# A nanobody interface on a four-helix bundle

The target was a four-helix bundle protein from the Microgenomates group, possibly one domain of a longer chain. The site addressed by the nanobody binder comprised a lysine- and arginine-rich face of the first helix, the beginning of the last helix, and the loop leading into it.

Target sequence: MYNLEKRLEKFFERIIKLCKKCPITPITKRIIPQLVASGGSVPANWAEATEAMSKKDFIKSTKICRKEAKESKVWLKGLKIAVNSSDPEFDLLIQEANELTYILTSILTKTDTK

Starting nanobody: EVQLVESGGGLVQPGGSLTLSCAASGFAVSDNVMAWYRQAPGKKRELVAGILDDGTTLYMDSVKGRFTISRDNAKNSVYLQMNSLRAEDTAVYYCATRPLRRIGGRRVYQTLWGQGTLVTVSS

A model of the two together, with the target as the first chain:
């Protein structure tokens, strides 16, 4: 499937790669685990949504996927400040989180109209 | 001795087109995330477009459908094709990346910016 699943998996992969480039400081060691957790939850909750046995379960898992994409944006912005880094990947991942949120909102709107 | 050199800026009329170039030396563009930023007078520098090491491209909403980022690995260069230019696209455009470098025996990620190239869209 050409497809949202691969895009969400790539989002998580990019987060991992970015975190590997960040120095470990008292501040970043508190942010990095949160970002990895939220970033990984994005494709994980989409995988759950695609296996949903009801419309209600699909909506629930998709909402969680969207929530985790929004949360990842918060942690990305925090990490960018914490490392004082001009790495373009910070801005690119923040934009991708915005686009994923838009896509998931569109899916939810479409699903709600029956 | 790493370097980014932008070129291709100039004066263009609204609706016109322009191609910016970013030539890299001292590292491979194919191994790095490469991005174009712009800074209009009195505004913060903002992301325009990026290309990942695997070739995936990303665009800000303000330029989607009008701008195309591309890469030529043989020339070690990144390009920004700008079509349907508008007055609000007027800015100094910068190429940016953060390659891994060896400096004094240490491996360090070092953010690089070019000097910028001015694009003026004026009727």
């Amino acid at each position: 499937m050409y497809n949202l699943e691969k895009r969400l998996e790539k989002f998580f992969e990019r987060i991992i790669k970015l975190c590997k480039k960040c120095p470990i400081t008292p501040i970043t060691k508190r942010i990095i685990p949160q970002l990895v957790a939220s970033g990984g939850s994005v494709p994980a909750n989409w995988a759950e949504a695609t296996e949903a046995m009801s419309k209600k379960d699909f909506i629930k898992s998709t909402k969680i996927c969207r929530k985790e994409a929004k949360e990842s944006k918060v942690w990305l912005k925090g990490l960018k400040i914490a490392v004082n880094s001009s790495d373009p990947e910070f801005d690119l991942l923040i934009q991708e989180a915005n686009e994923l949120t838009y896509i998931l909102t569109s899916i939810l709107t479409k699903t709600d109209t029956k | 001795e790493v370097q980014l050199v932008e070129s291709g800026g100039g004066l263009v009329q609204p609706g016109g087109s322009l191609t910016l170039s970013c030539a890299a030396s001292g590292f491979a563009v194919s191994d790095n995330v490469m991005a174009w930023y712009r800074q209009a007078p009195g505004k913060k520098r903002e992301l325009v477009a990026g290309i990942l090491d695997d070739g995936t491209t990303l665009y800000m909403d303000s330029v989607k459908g009008r701008f195309t980022i591309s890469r030529d690995n043989a020339k070690n260069s990144v390009y920004l094709q700008m079509n349907s230019l508008r007055a609000e696209d007027t800015a100094v455009y910068y190429c940016a990346t953060r390659p891994l470098r060896r400096i004094g025996g240490r491996r360090v990620y070092q953010t690089l910016w070019g000097q910028g190239t001015l694009v003026t869209v004026s009727s």

All structures and binding effects here are model predictions, and experiments might show otherwise. Residues are numbered sequentially along each chain, not by an antibody scheme. Each design was built from, and compared with, the best one so far, called the parent sequence.

## CDR2 against the helices

The first mutation, Gly50Val, replaced a CDR2 glycine that only grazed target Leu92. It was predicted to weaken binding severely. No reliable binding pose emerged, suggesting that there was too little room for a branched side chain.

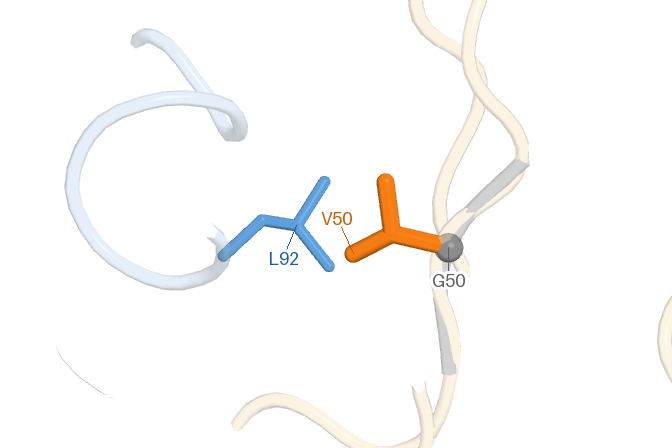
Gly50Val overlaid on the parent pose near target Leu92, with the old residue gray, the new one orange and target residues blue. Dashes in these pictures mark polar contacts in a single prediction; only those that persist from model to model count as bonds in the text.

Gly50Pro put a ring at the same spot beside target Leu92. Predicted binding went down sharply, and the nanobody could not be placed with confidence. Besides adding bulk, proline restricts the backbone and removes its amide hydrogen, which may have disturbed the local fold.

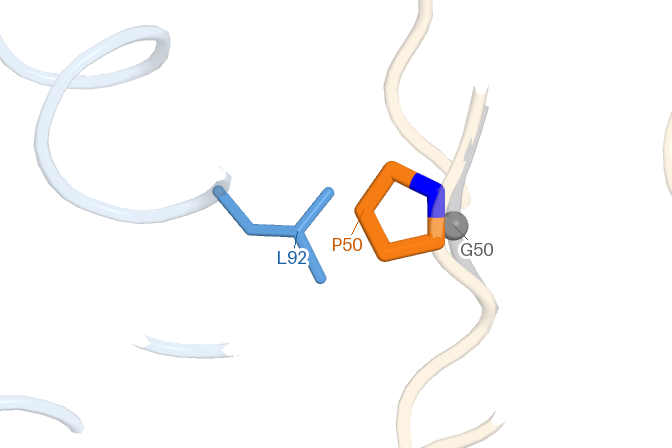
Gly50Pro overlaid on the parent pose, beside target Leu92.

Gly50Leu offered target Leu92 a longer hydrophobic partner. Introducing it greatly lowered computed binding, again without a dependable pose. Two leucines often pack well together, but here space probably mattered more than matching chemistry.

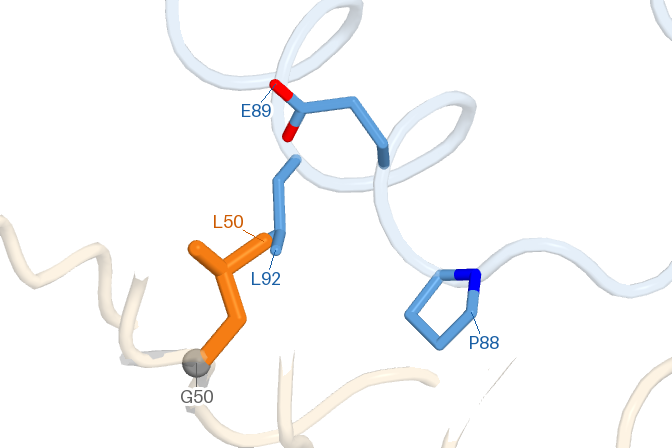
Gly50Leu on the parent pose, with target Pro88, Glu89 and Leu92.

Leu52Phe/Asp54Gln changed two CDR2 residues: Leu52 lay against target Arg14, and Asp54 formed a salt bridge with target Lys10. In the model, the pair appeared to leave the nanobody far worse at binding. No convincing complex formed, and either the larger ring or the lost charge could have been responsible.

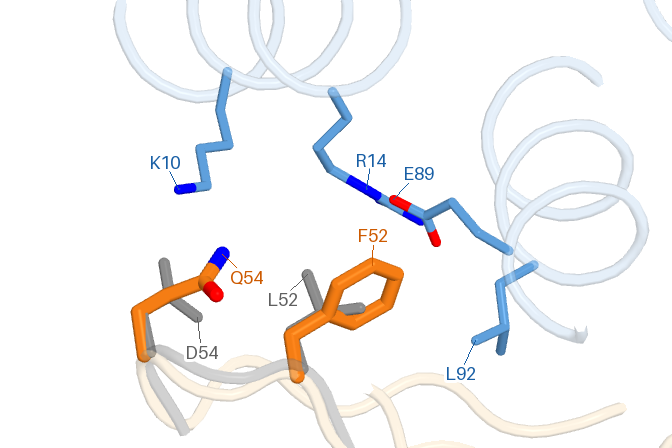
Leu52Phe/Asp54Gln on the parent pose, with target Lys10, Arg14, Glu89 and Leu92.

## CDR3 at the loop and first helix

Thr97Met/Tyr109Gln altered a threonine that brushed target Pro88 and a tyrosine that rested on target Lys21. Swapping in both gave a much weaker predicted binder, with no settled pose. Methionine may have crowded the target loop, although its effect could not be separated from that of the glutamine.

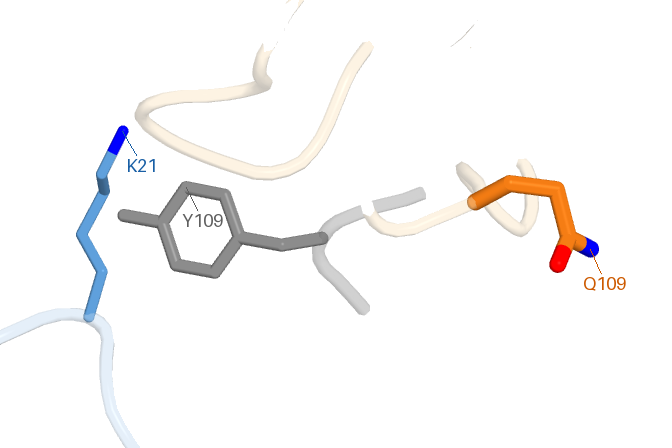
Tyr109Gln on the parent pose, beside target Lys21.

Tyr109Glu alone exchanged the ring on target Lys21 for an acid. It was predicted to leave binding about unchanged, and the parent sequence was kept. Glu109 made only slight contact with the lysine; meanwhile, binder Thr111 gained a hydrogen bond to target Ser86, and binder Trp113 lost its packing on that serine. The aromatic ring thus seemed dispensable, perhaps because charge attraction compensated.

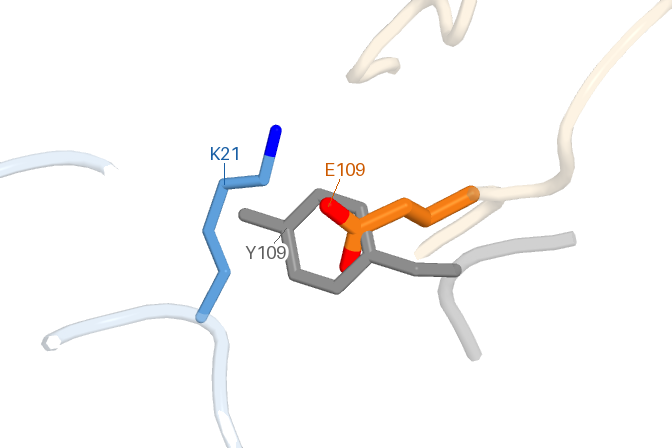
Tyr109Glu beside target Lys21.

Tyr109Leu presented target Lys21 with a purely nonpolar side chain. Modelled binding went down, even though Leu109 still packed against the lysine and binder Arg98 gained a hydrogen bond to target Ser85. The contacts did not explain the decline, but a polar tip, which tyrosine and glutamate share, may suit this position.

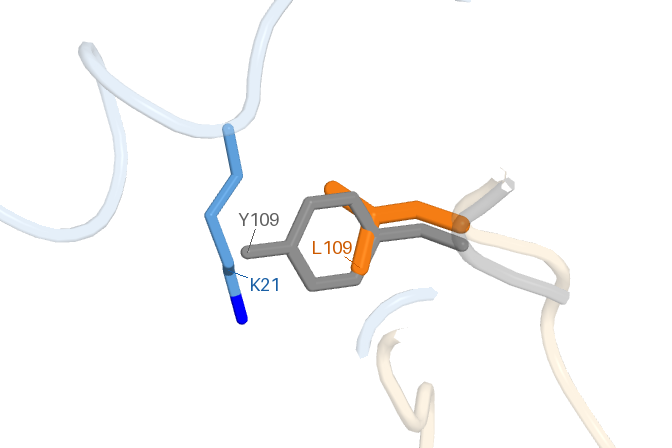
Tyr109Leu beside target Lys21.

Gly50Leu/Arg98Asn combined the earlier change beside target Leu92 with replacement of an arginine that packed against target Asp87 and formed a salt bridge with it. Introducing the pair lowered predicted binding drastically and left the pose uncertain. Because Gly50Leu had done as much alone, the design revealed little about Arg98.

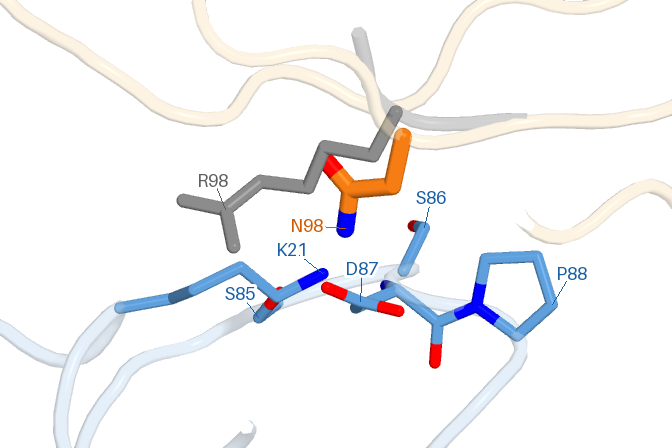
Arg98Asn on the parent pose, with target Lys21 and Ser85 through Pro88.

## The charged surface around CDR2

Asp54Gln/Leu58Asp removed the acid paired with target Lys10 and placed another where Leu58 had leaned on target Leu92. The modelled nanobody appeared far worse at binding and had no reliable pose. Losing the salt bridge was one plausible cause, and bringing an acid near target Glu96 and Glu99 was another.

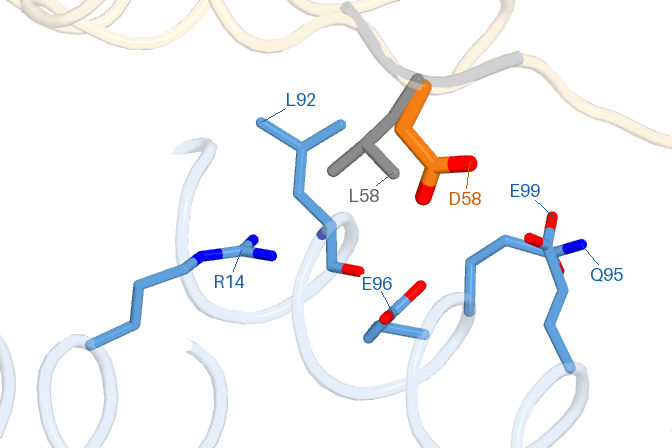
Leu58Asp on the parent pose, with target Arg14, Leu92, Gln95, Glu96 and Glu99.

Asp54Gly removed only the side chain that paired with target Lys10. This swap left a much weaker predicted binder that could not be confidently positioned. The result suggested that the salt bridge mattered, although glycine might also have loosened CDR2.

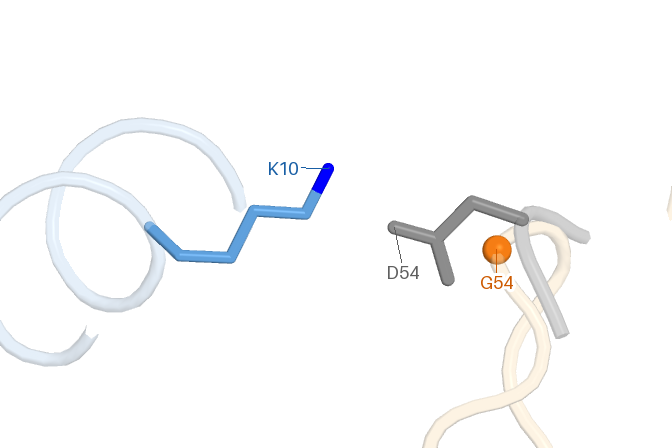
Asp54Gly beside target Lys10.

Leu58Arg replaced the leucine on target Leu92 with a long, positive side chain. It was predicted to strengthen binding, and this design became the parent sequence. Arg58 formed a salt bridge with target Glu96, which apparently outweighed both the lost hydrophobic contact and the nearby positive charges of target Arg7 and Arg14.

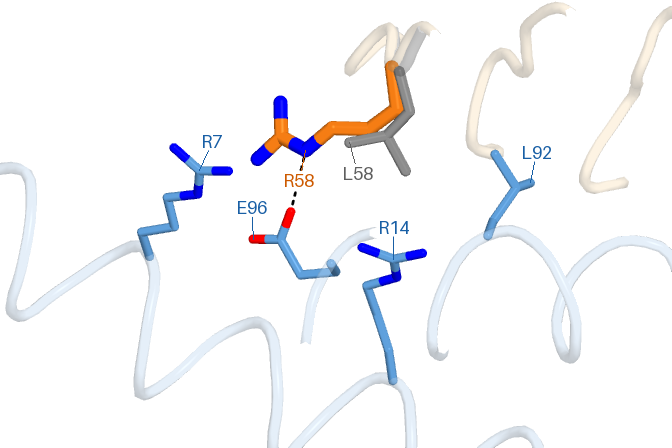
Leu58Arg among target Arg7, Arg14, Leu92 and Glu96.

Leu52Glu put an acid where leucine had packed against target Arg14. Computed binding fell steeply, and no trustworthy pose remained. Although glutamate can pair with arginine, target Glu89 was also nearby, and the leucine had probably been covering nonpolar surface where a charge fitted poorly.

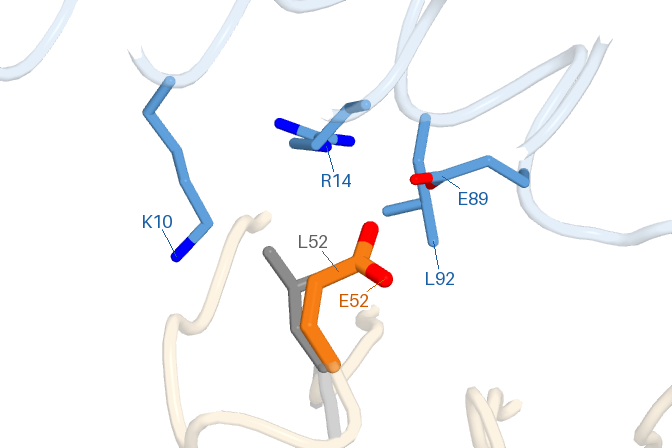
Leu52Glu on the parent pose, with target Lys10, Arg14, Glu89 and Leu92.

Asp53Glu/Arg102Leu lengthened a CDR2 acid that lightly touched target Lys17 and replaced a CDR3 arginine with no consistent target contact. Introducing them raised predicted binding, and both joined Arg58 in the parent sequence. Neither new residue touched the target steadily, so the contacts offered no explanation, and neither mutation could be credited individually.

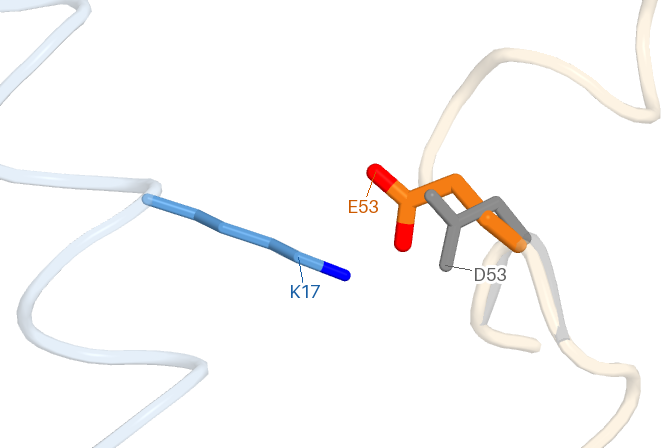
Asp53Glu near target Lys17.

Leu52Gln gave the position against target Arg14 a polar but uncharged side chain. In the model, it left the nanobody far worse at binding. The nanobody adopted a different pose, with Gln52 against target Ser54. Since a neutral replacement also fared badly, loss of the leucine's fit seemed a better explanation at this position than charge alone.

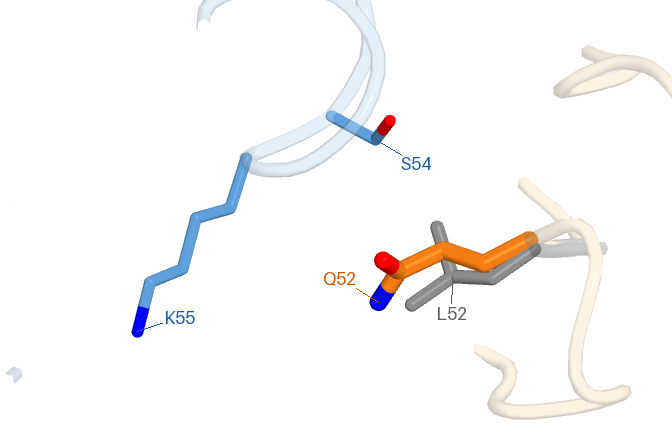
Leu52Gln near target Ser54 and Lys55, with the parent nanobody overlaid on the new pose.

## The target loop and adjoining helix

Thr111Val removed the hydroxyl from a CDR3 threonine that packed against target Ser86 and hydrogen-bonded to the backbone of target Asp87. The swap gave an about equally good predicted binder and was not retained. Val111 lay against both target residues, so added packing may have offset the missing hydrogen bond.

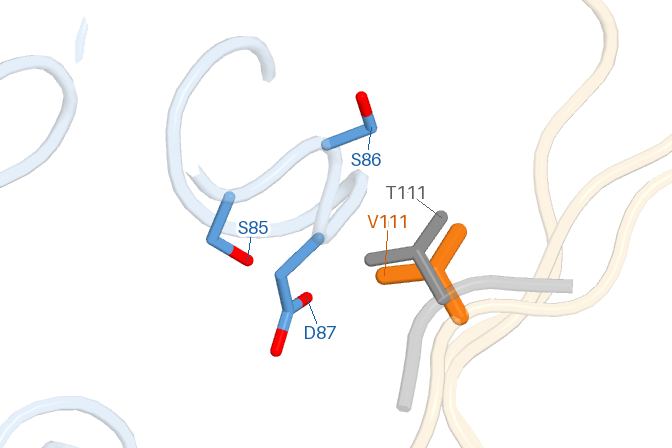
Thr111Val beside target Ser85, Ser86 and Asp87.

Gly50Tyr placed an aromatic ring at the glycine that skimmed target Leu92. It was predicted to weaken binding greatly, with no well-defined complex. Like valine, proline and leucine, tyrosine probably needed more room than the interface allowed.

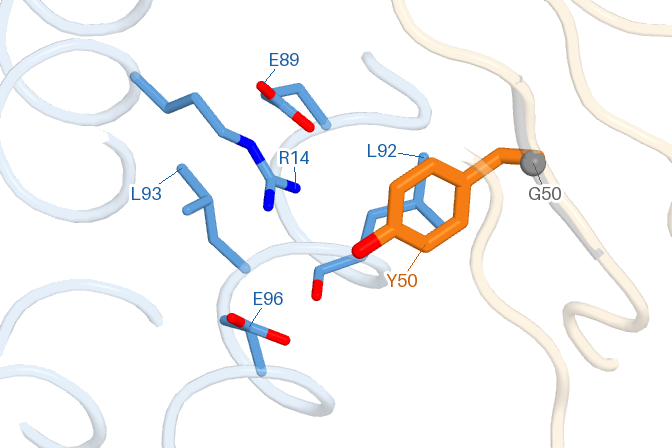
Gly50Tyr on the parent pose, with target Arg14, Glu89, Leu92, Leu93 and Glu96.

Leu52Asp/Ala96Phe changed the leucine on target Arg14 and a CDR3 alanine in glancing contact with target Pro88. Predicted binding dropped a long way. The pose shifted, with Asp52 hydrogen-bonding to target Ser54 and Phe96 resting on target Met53. Loss of Leu52 may have sufficed, as it had before, though the bulky phenylalanine could have contributed.

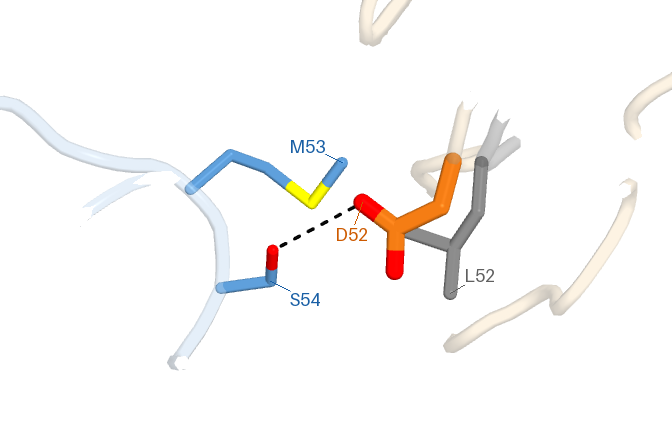
Leu52Asp near target Met53 and Ser54, with the parent nanobody overlaid on the new pose.

Thr111Asp put a carboxylate where threonine had met target Ser86 and the backbone of target Asp87. Introducing it raised computed binding, and it was carried forward. Asp111 packed against and hydrogen-bonded to target Ser85 and Ser86, and also bonded to the backbone of the latter. Binder Trp113 gained a hydrogen bond to target Ser86 as well. Serine hydroxyls and backbone amides donate hydrogen bonds, so a strong acceptor probably complemented this loop better than threonine or valine.

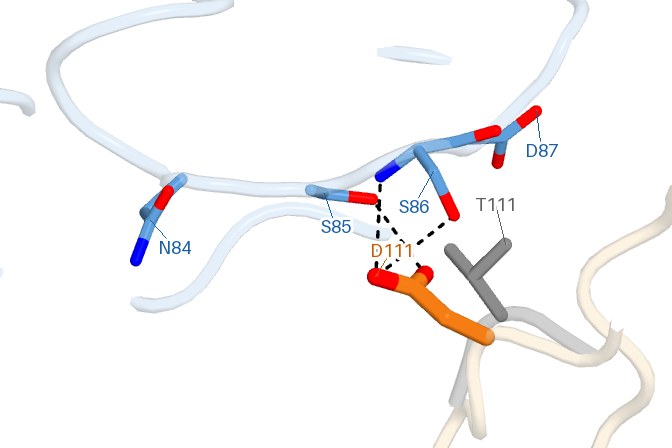
Thr111Asp beside target Asn84, Ser85, Ser86 and Asp87.

## The whole interface

The best design overall carried Asp53Glu/Leu58Arg/Arg102Leu/Thr111Asp. It was predicted to bind far better than the starting nanobody, and its interface was modelled with confidence.

Final nanobody: EVQLVESGGGLVQPGGSLTLSCAASGFAVSDNVMAWYRQAPGKKRELVAGILEDGTTRYMDSVKGRFTISRDNAKNSVYLQMNSLRAEDTAVYYCATRPLRLIGGRRVYQDLWGQGTLVTVSS

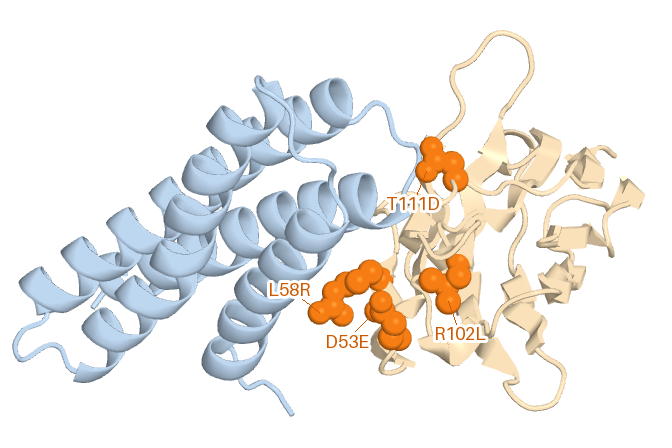
The final complex, with the target pale blue, the nanobody pale orange and the side chains that differ from the start as orange spheres.

The predictions favored a binder with a close-fitting nonpolar center. Binder Ala35, Tyr37 and Leu47 covered target Pro88, Asp91 and Leu92, although these binder positions were never varied. Beside them, glycine was preferred at position 50 over every larger residue tried, and leucine at position 52, against target Arg14, over acidic or polar replacements.

Around this center, the predictions favored complementary charges: an acid at binder position 54 for target Lys10, and arginine at 58 for target Glu96. Salt bridges from binder Lys64 to target Glu99 and from binder Arg98 to target Asp87 persisted, but neither was tested in isolation. The target's serine loop was best matched by aspartate at binder position 111, while position 109 accepted tyrosine or glutamate near target Lys21. By these predictions, the changes to avoid in the binder were bulk at 50, polarity at 52, loss of the acid at 54 and a nonpolar leucine at 109.